The surface in question on the YqgE/AlgH family protein from Cytomitobacter spans an exposed strand, the acidic face of an adjacent helix, and nearby loops that mix leucines with polar residues. A nanobody covers it, mainly with its CDR2 and CDR3 loops. All structures and outcomes here are computed by a structural model, so they are plausible but untested by experiment.

The target sequence: MIWYSSSVYSFPNFKNHKSQKGSFLAASPFITNKTLQNAVIVILECNESIVSAVKINQTKLKQEEYCSYPMYDGGLSDHKKILLLHSGDKKLANTNQLTEDIFVTDMDETTQFYPKKYYAVPGCMSWMYEDFMKEVKNSEWIPVMGSSKLVFDTPIIKRWHEAYRSCGIRPELIQREYAIN

The starting nanobody: QVQLVESGGGSVQAGGSLRLSCAASGNTDRLKTMGWFRQGPGKEREGVASINTRFGVTYYTDSVKGRFTISQDNAKNTIYLQMNSLKPEDTAMYFCAGMGVSLLGSTDVDVFDYWGRGTQVTVSS

The two are predicted to dock like this:
């Protein structure tokens, strides 16, 4: 058995997973890197060359004096690019739809735009496409179900567990396959 | 268990050049991104350059862009930092680092899992 659960849950099969814009993934419970541990990400762009994503469960950043948006660190690079994650009641010409009810808009400091639910996400995570797909196939990132509730209404510290719960998984019960071999 | 060993540090006059080497040994398949970091006197450790080892994609901080070049020789499990046009501000302990995640463009200290002991670079006026 490639993946083994010692209790009720089994790990999803990832052989046929194809990440796309709006896909949600959660860090494996076995990732120990301090910045990536318990991360939940949503894919912004996925093409044959590059995958980019933002983290939705990092701690709040210091509020800038001239920025009215709550800011949460989205990743490890490109911090000059600020994305607003938001609900679909308001849109701009540069708004992109991630899911049925989750949207993203590139912001600058002169834009005033206040949908019903929103927060800013400076920074992002990027991979070469082949590297990202290998990480998913190696179960380092686990496909999960996202929702507007997860992104906007769930406390940050609960999002990782809630993402797994959306798939019927209790991550504390998962046995690491690598340790068996 | 990954071991990273830096070499090539030393003293040089401003405007000079040095080439640092970092040899990796052990479970080097875990080294998907490698990089160079530095810590000057009284300063925090900061990123200098990084490289995705599979595709060779590089990233540099603004202060070294155009002067420093990161490169690799995967047959020898070694990365290099060619440092040209050195300035006194480049004086620091230089560290080799690696991580098991293939993220592009990262020079964040907290993301890197494996560290060498460092090699001193001193640039005199």
């Amino acid at each position: 058995m490639i993946w083994y659960s010692s209790s009720v849950y089994s790990f999803p099969n990832f052989k046929n997973h194809k990440s796309q814009k709006g896909s949600f993934l959660a860090a494996s419970p076995f990732i120990t890197n301090k910045t990536l541990q318990n991360a939940v990400i949503v894919i912004l762009e996925c093409n044959e060359s590059i995958v980019s994503a933002v983290k939705i469960n990092q701690t709040k950043l210091k509020q800038e004096e001239y920025c009215s948006y709550p800011m949460y660190d989205g990743g490890l690079s490109d911090h000059k690019k600020i994305l607003l994650l938001h609900s679909g009641d308001k849109k701009l010409a540069n708004t992109n739809q991630l899911t049925e009810d989750i949207f993203v808009t590139d912001m600058d400091e002169t834009t005033q735009f206040y949908p019903k639910k929103y927060y800013a996400v400076p920074g992002c995570m990027s991979w070469m496409y082949e590297d990202f797909m290998k990480e998913v196939k190696n179960s380092e990132w686990i496909p999960v179900m996202g929702s507007s509730k997860l992104v906007f209404d769930t406390p940050i510290i609960k999002r990782w567990h809630e993402a797994y719960r959306s798939c019927g998984i209790r991550p504390e019960l998962i046995q690491r396959e690598y340790a068996i071999n | 268990q990954v071991q990273l060993v830096e070499s090539g540090g030393g003293s040089v006059q401003a405007g000079g050049s040095l080439r640092l080497s970092c040899a990796a040994s052990g479970n080097t398949d875990r080294l998907k991104t490698m990089g160079w970091f530095r810590q000057g006197p009284g300063k925090e450790r900061e990123g200098v350059a990084s490289i995705n080892t599979r595709f060779g994609v590089t990233y540099y901080t603004d202060s070294v862009k155009g002067r420093f070049t990161i490169s690799q020789d995967n047959a020898k499990n070694t990365i290099y930092l060619q440092m040209n046009s050195l300035k006194p501000e480049d004086t620091a302990m230089y560290f080799c680092a690696g991580m098991g995640v293939s993220l592009l463009g990262s020079t964040d200290v907290d993301v890197f899992d494996y560290w060498g002991r460092g090699t001193q670079v001193t640039v005199s006026s």

Residues are numbered sequentially along each chain, without an antibody numbering scheme. Every mutation is in the nanobody, and each candidate is built from and compared with the parent, the best design so far.

In CDR2, Asn52 hydrogen-bonds to target Asp131. In CDR3, Leu103 rests on target Leu76, Met125 and Trp127, and Asp113 hydrogen-bonds to target Asn33. True or false: Asn52Arg+Leu103Tyr+Asp113Ser is predicted to bind less tightly than the parent? True, by a wide margin. The model cannot place this candidate reliably, leaving no new contacts to read. A bulky, polar tyrosine may suit the greasy patch poorly, but any of the mutations could be responsible.

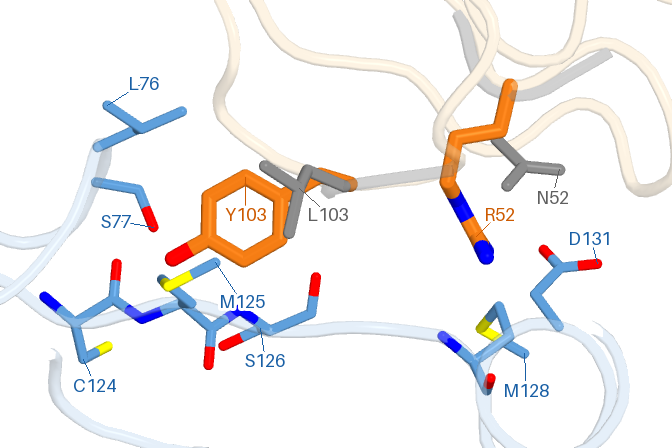
Leu103Tyr and Asn52Arg laid onto the parent's pose near target Leu76, Met125 and Asp131, with old side chains gray, new ones orange and target residues blue. In every panel, a dashed line is a polar contact in that particular model; the description keeps to bonds found in a majority of the models.

Next to Leu103, Leu104 pairs its backbone with target Ser126 and lies against that residue, Trp127 and Met128. Suppose you need a binder at least as good as the parent: does Leu103Phe+Leu104Tyr clear that bar? No, it is predicted to fall far short, with no dependable binding mode. Neighbouring rings may be too bulky to let the loop lie along the target's strand.

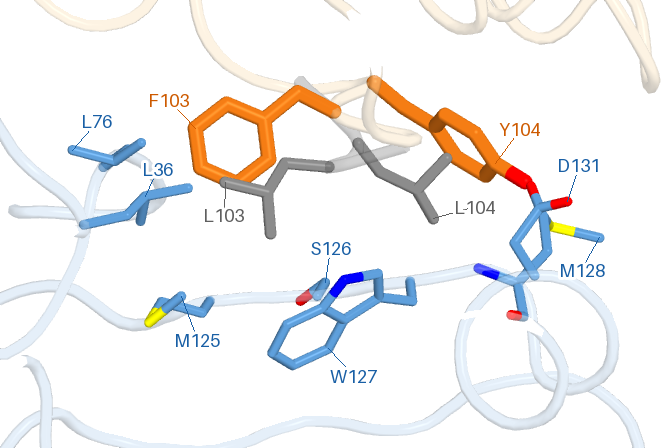
Leu104Tyr and Leu103Phe superimposed on the parent's pose beside target Met125, Ser126, Trp127 and Met128.

Phe55 in CDR2 covers target Met128, Glu130 and Asp131, while Leu103 occupies its hydrophobic patch. How does Phe55Tyr+Leu103Met affect the computed favourability of binding? It goes down. Tyr55 loses touch with Glu130, and Met103 keeps the leucine's partners. New hydrogen bonds, from Ser102 to target Asp131 and from Ser106 to the target's Leu76 backbone, do not rescue the candidate. Flexible methionine may cost more to hold still than leucine, though the contacts do not settle the cause.

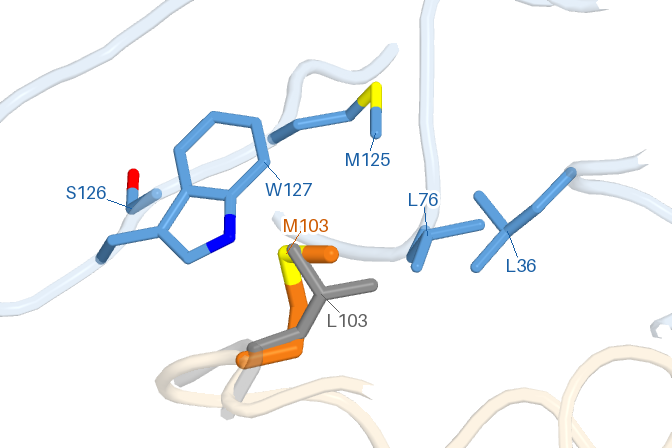
Leu103Met among target Leu36, Leu76, Met125 and Trp127.

Ser102 in CDR3 sits against target Asp131 and hydrogen-bonds through its backbone to target Glu135; Ser106 only grazes target Leu76. Can you tell whether Ser102Gly+Ser106Asp affects binding? It seems to: predicted binding weakens sharply, and the nanobody's placement becomes uncertain. One possible reason is that Asp106 brings negative charge toward a loop that already carries target Asp73 and Asp78.

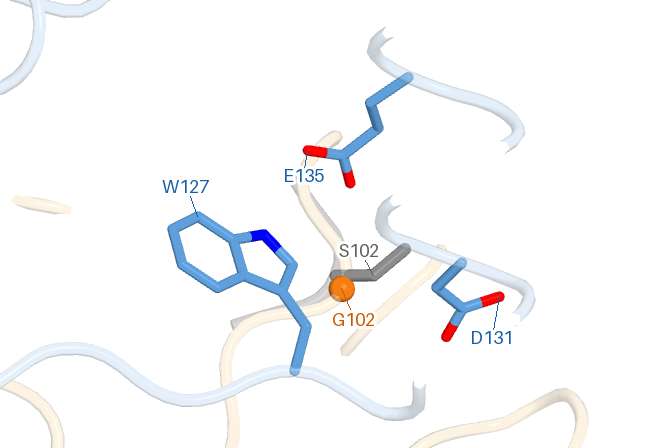
Ser102Gly beside target Trp127, Asp131 and Glu135.

Ser102 faces the target's helix, Leu104 follows its strand, and Gly105 brushes target Ser77. Gain, loss or no change from Ser102Tyr+Leu104Ala+Gly105Ser? A large predicted loss, with no trustworthy complex to inspect. Alanine would give up most of the leucine's packing and tyrosine might crowd the helix, but these effects cannot be separated.

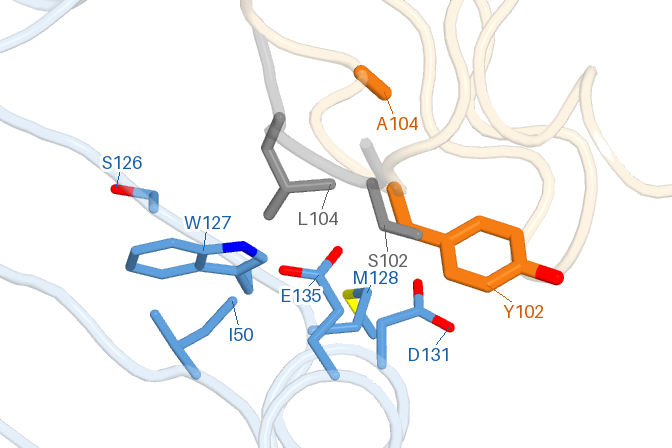
Ser102Tyr and Leu104Ala laid onto the parent's pose near target Ser126, Trp127, Asp131 and Glu135.

Ser102 lies by the target's acidic Asp131 and Glu135, and Gly105 at the edge of target Ser77. If the parent acquired Ser102Arg+Gly105Met, which way would binding move? Steeply downward, the model predicts, and it settles on no convincing pose. Arginine complements the helix's charge, but that evidently does not guarantee a fit for the pair.

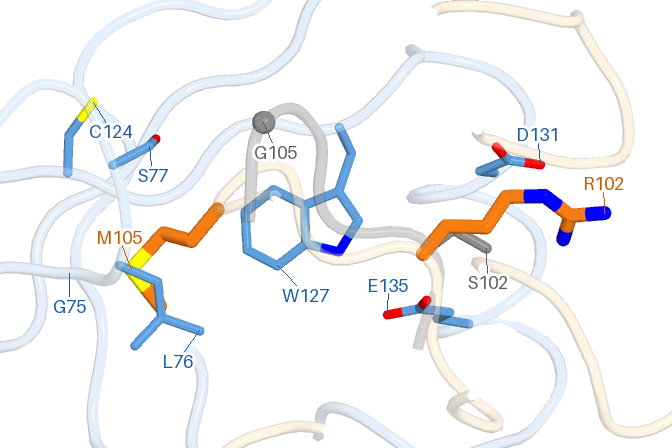
Ser102Arg and Gly105Met overlaid on the parent's pose near target Leu76, Ser77, Asp131 and Glu135.

Further along CDR3 from the helix-facing Ser102, Phe112 skims target Asn33 and Asp113 hydrogen-bonds to it. True or false: Ser102Gly+Phe112Trp+Asp113Glu is predicted to bind less tightly than the parent? False; modelled binding is roughly equal, and the parent stays. Gly102 keeps the backbone bond to target Glu135, Glu113 still bonds to Asn33, and Trp112 makes no lasting contact. Nanobody Lys32 and Asp62 gain salt bridges to target Glu135 and Lys80, while Leu103 slips off target Leu76. Glycine can thus be tolerated at 102, which casts suspicion on Ser106Asp in the earlier pairing.

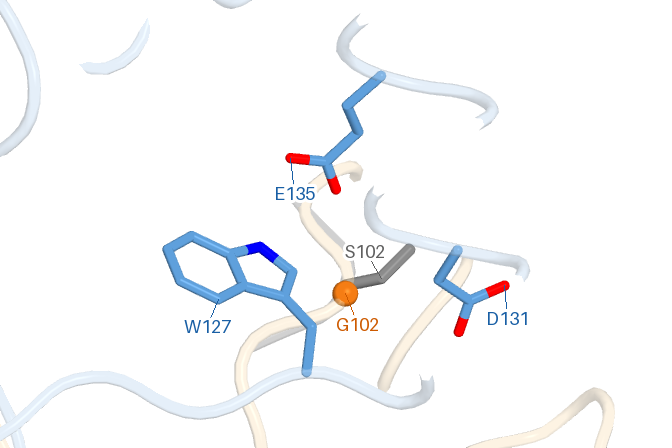
Ser102Gly with target Trp127, Asp131 and Glu135.

Leu104 lines the target's strand from Ser126 to Met128, and Gly105 makes glancing contact with target Ser77. Is Leu104Phe+Gly105Ser at least as good as the parent? No, its predicted binding is far weaker and its pose is in doubt. As with tyrosine, a ring at 104 may disturb the backbone pairing, although Ser105 could contribute.

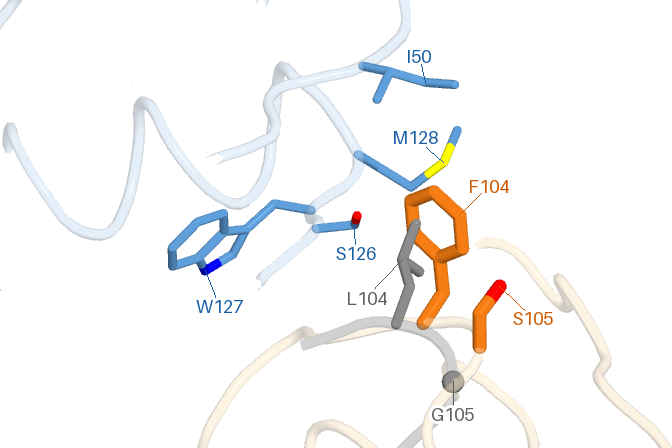
Leu104Phe and Gly105Ser near target Ile50, Ser126, Trp127 and Met128.

Arg54 in CDR2 forms salt bridges with target Glu130 and Asp131, close to the like-charged target Lys134. Ser102 shares that helix, and Leu104 holds the strand. What does Arg54Lys+Ser102Lys+Leu104Ser do to the computed favourability of binding? It drops a long way, and no reliable arrangement emerges. Losing the hydrophobic side chain at 104 is a plausible cause, since small, polar serine cannot cover the same surface.

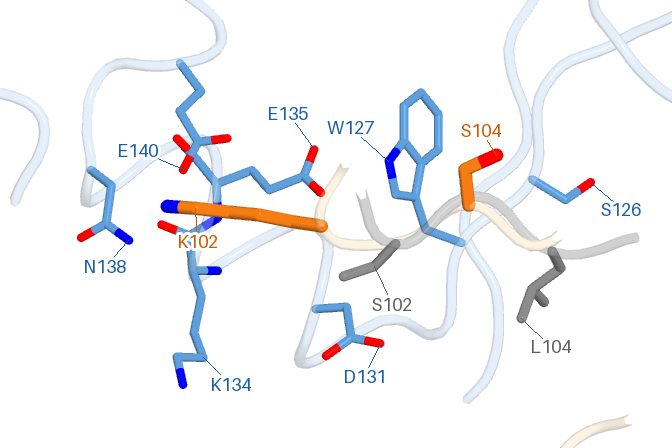
Leu104Ser and Ser102Lys laid onto the parent's pose by target Ser126, Trp127, Asp131 and Glu135.

Ser102 touches target Asp131 and Glu135, and Ser106 just reaches target Leu76. Does Ser102Lys+Ser106Val affect binding? It doesn't appear to in the prediction, so the parent is retained. Lys102 lies against both acids without forming a salt bridge, and the backbone bond to Glu135 is gone. Val106 settles on Leu76, while nanobody Lys32 loses its salt bridge to target Glu140. These changes may simply cancel.

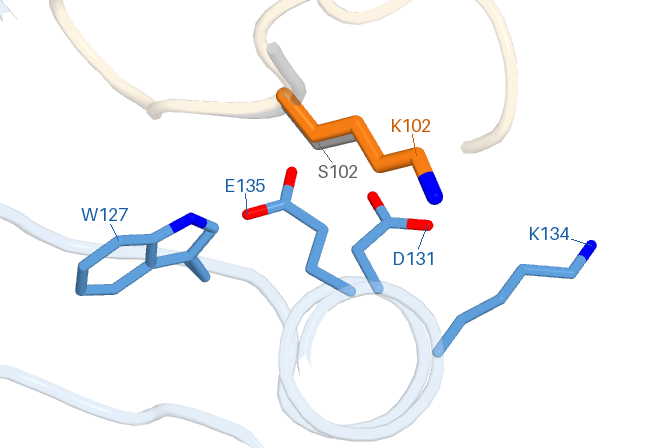
Ser102Lys beside target Asp131, Lys134 and Glu135.

Phe55 rests on target Met128, Glu130 and Asp131. Val111 in CDR3 bonds through its backbone to target Asn33 and touches target Thr35 and Leu76. Gain, loss or no change from Phe55Tyr+Val111Leu? A predicted gain, and this candidate becomes the parent. Leu111 keeps the valine's contacts and also reaches target Leu36, plausibly filling the hydrophobic patch better. Tyr55 again lets go of Glu130, and Ser106 bonds to the Leu76 backbone. Nanobody Lys32 loses target Glu140 and sits near target Lys134. Tyr55 has now accompanied both a loss and a gain, so its own effect is unclear.

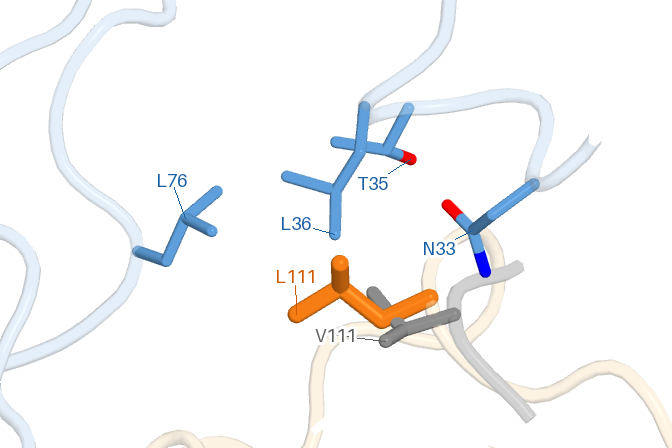
Val111Leu against target Asn33, Thr35, Leu36 and Leu76.

Gly100 in CDR3 has no persistent target contact, and Ser106 now hydrogen-bonds to the backbone of target Leu76. Were the parent to acquire Gly100Ser+Ser106Thr, where would binding go? Strongly upward, by prediction, and both mutations are carried forward. Thr106 preserves the bond, and Ser100 lightly touches target Thr32 and Asn33. Such modest contact changes do not explain so large a gain. Replacing a glycine and adding a branched side chain may stiffen the loop in its bound shape.

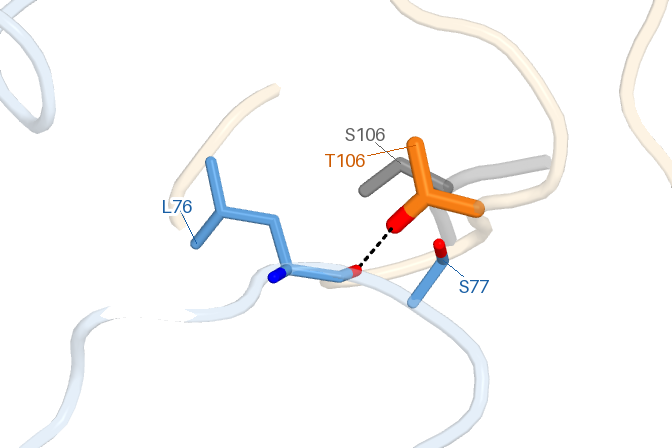
Ser106Thr next to target Leu76 and Ser77.

In this parent, Ser102 touches target Asp131 and bonds to target Glu135 through both backbone and side chain. Asp110 makes a backbone hydrogen bond to target Thr35. True or false: Ser102Tyr+Asp110Tyr is predicted to bind less tightly? True, much less. Tyr110 keeps its bond and reaches target Lys60, but Tyr102 loses hold of Glu135 and the nanobody shifts. Nanobody Asn52 parts from Asp131 and Val101 from target Leu36, although new contacts form, including a bond from Tyr55 to Asp131. The ring at 102 may be hard to accommodate against the helix.

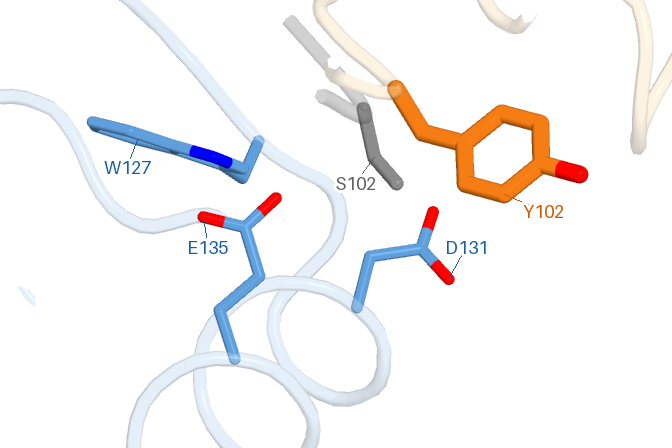
Ser102Tyr by target Trp127, Asp131 and Glu135.

Val101 leans on target Leu36, beside Ser102 and its bonds to target Glu135. Does Val101Ser+Ser102Val meet the standard the parent sets? No, it is predicted to miss by a long way. Ser101 hardly reaches Leu36, and Val102 touches the helix without hydrogen-bonding to it. Nanobody Asn52 also loses its bond to target Asp131. The swap appears to put a polar group by the leucine and a greasy one by the acids, suiting neither.

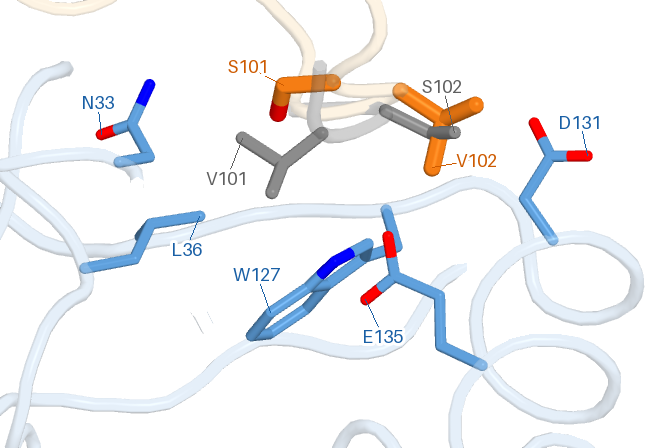
Ser102Val and Val101Ser near target Leu36, Trp127, Asp131 and Glu135.

Asn27 in CDR1 touches target Asn181, Val57 in CDR2 grazes target Met128, and Gly105 brushes target Ser77. How does the computed favourability of binding respond to Asn27Thr+Val57Lys+Gly105Arg? It is essentially unaffected, and the parent stands. Thr27 loses its contact, Lys57 lies on Met128, and Arg105 forms a salt bridge with target Asp78. An exposed salt bridge competes with water, which may be why it brings no net benefit here.

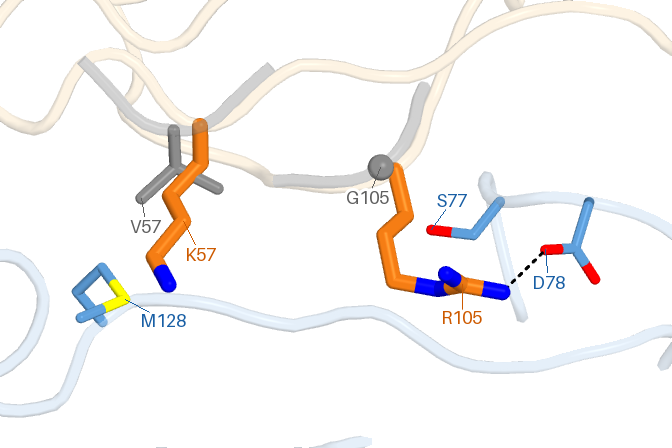
Gly105Arg and Val57Lys with target Ser77, Asp78 and Met128.

Val101 contacts target Leu36, Leu104 pairs with the target's strand, and Leu111 covers target Thr35, Leu36 and Leu76. Would you say Val101Thr+Leu104Ile+Leu111Ala affects binding? Apparently not; the prediction is about level, and the parent is kept. Ala111 retains only its backbone bond to target Asn33. Thr101 touches Asn33 and Leu36, nanobody Leu103 also meets Leu36, and Ile104 preserves all the strand contacts. The other changes may be offsetting the packing lost at 111.

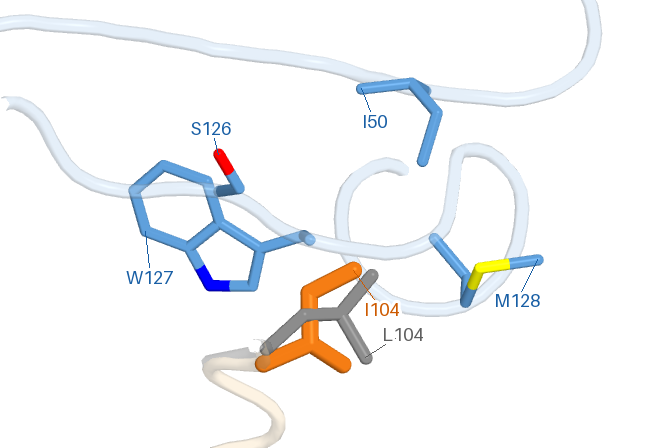
Leu104Ile beside target Ile50, Ser126, Trp127 and Met128.

Again Val101 starts on target Leu36 and Leu104 on the strand, with Gly105 skimming target Ser77. Gain, loss or no change from Val101Thr+Leu104Ile+Gly105Tyr? A predicted gain, making this the new parent. Thr101 and Ile104 maintain their predecessors' contacts, and Tyr105 lightly touches target Ser77, His79 and Ser126. Nanobody Val57 closes onto target Met128, while Asp62 loses a salt bridge to target Lys80 and Ser102 its side-chain bond to target Glu135. Isoleucine's liking for extended backbones may help, but the edge over the previous candidate presumably comes from keeping Leu111, adding Tyr105, or both.

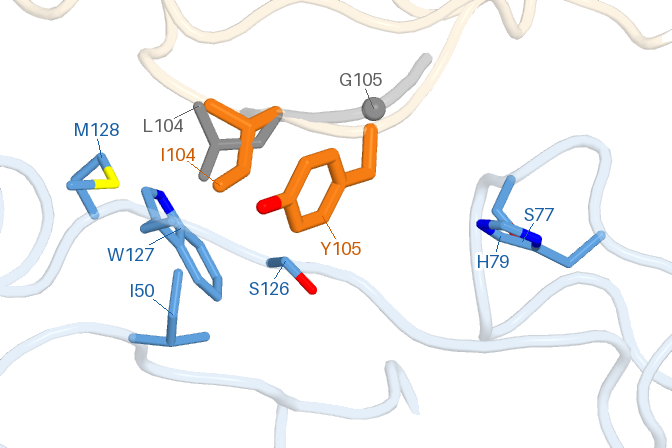
Leu104Ile and Gly105Tyr near target Ser77, His79, Ser126, Trp127 and Met128.

Thr101 now rests on target Leu36, and Tyr105 lies loosely by target Ser77, His79 and Ser126. If the parent took on Thr101Ser+Tyr105Val, which direction would binding move? Far downward, the model predicts. The pose shifts, Ser101 makes only faint contacts, and Val105 just brushes target Leu76. Nanobody Val57 leaves target Met128, though Ser102 regains its bond to target Glu135. Both candidates with Ser101 fare badly, suggesting that Leu36 needs the methyl group that valine and threonine offer.

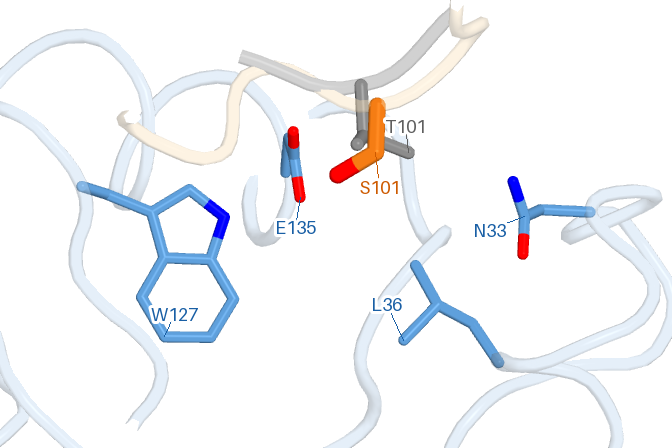
Thr101Ser among target Asn33, Leu36, Trp127 and Glu135.

The best design overall therefore carries Phe55Tyr+Gly100Ser+Val101Thr+Leu104Ile+Gly105Tyr+Ser106Thr+Val111Leu. It is predicted to bind far better than the starting nanobody, with a confidently modelled interface.

Its sequence: QVQLVESGGGSVQAGGSLRLSCAASGNTDRLKTMGWFRQGPGKEREGVASINTRYGVTYYTDSVKGRFTISQDNAKNTIYLQMNSLKPEDTAMYFCAGMSTSLIYTTDVDLFDYWGRGTQVTVSS

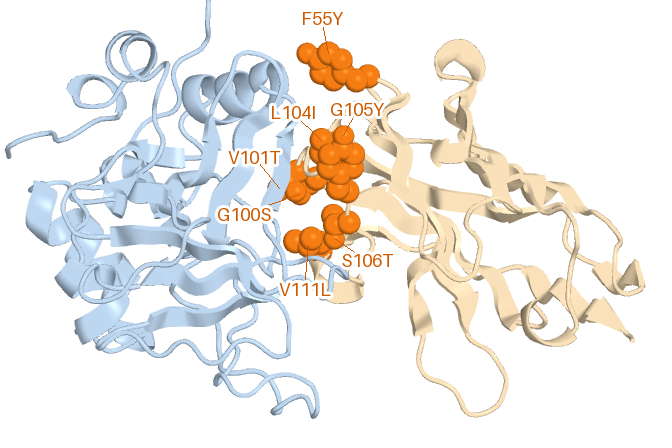
The whole final complex, with the target pale blue, the nanobody pale orange and the side chains that differ from the start shown as orange spheres.

For this target, the predictions favor a CDR3 that pairs its backbone with the strand at target Ser126 and covers the surrounding hydrophobic surface with branched side chains. That means leucine at nanobody position 103 against target Met125 and Trp127, isoleucine or leucine at 104, threonine or valine at 101 against target Leu36, and leucine at 111 over target Thr35, Leu36 and Leu76. Serine at 100 and threonine at 106, which bonds to the Leu76 backbone, are favored as a pair, and tyrosine fits at 105.

Polar contacts frame this core. Nanobody Asn52, Arg54 and Ser102 meet the target's acidic helix, Tyr55 and Val57 cover target Met128, Tyr59 and Thr107 bond to target Asp78, and Asp113 bonds to target Asn33. The predictions argue against rings at 103 or 104, very small residues at 104, serine at 101, tyrosine at 102 and aspartate at 106, and extra positive charge brings no evident reward. Because every candidate combines mutations, these preferences are inferences from patterns rather than isolated effects.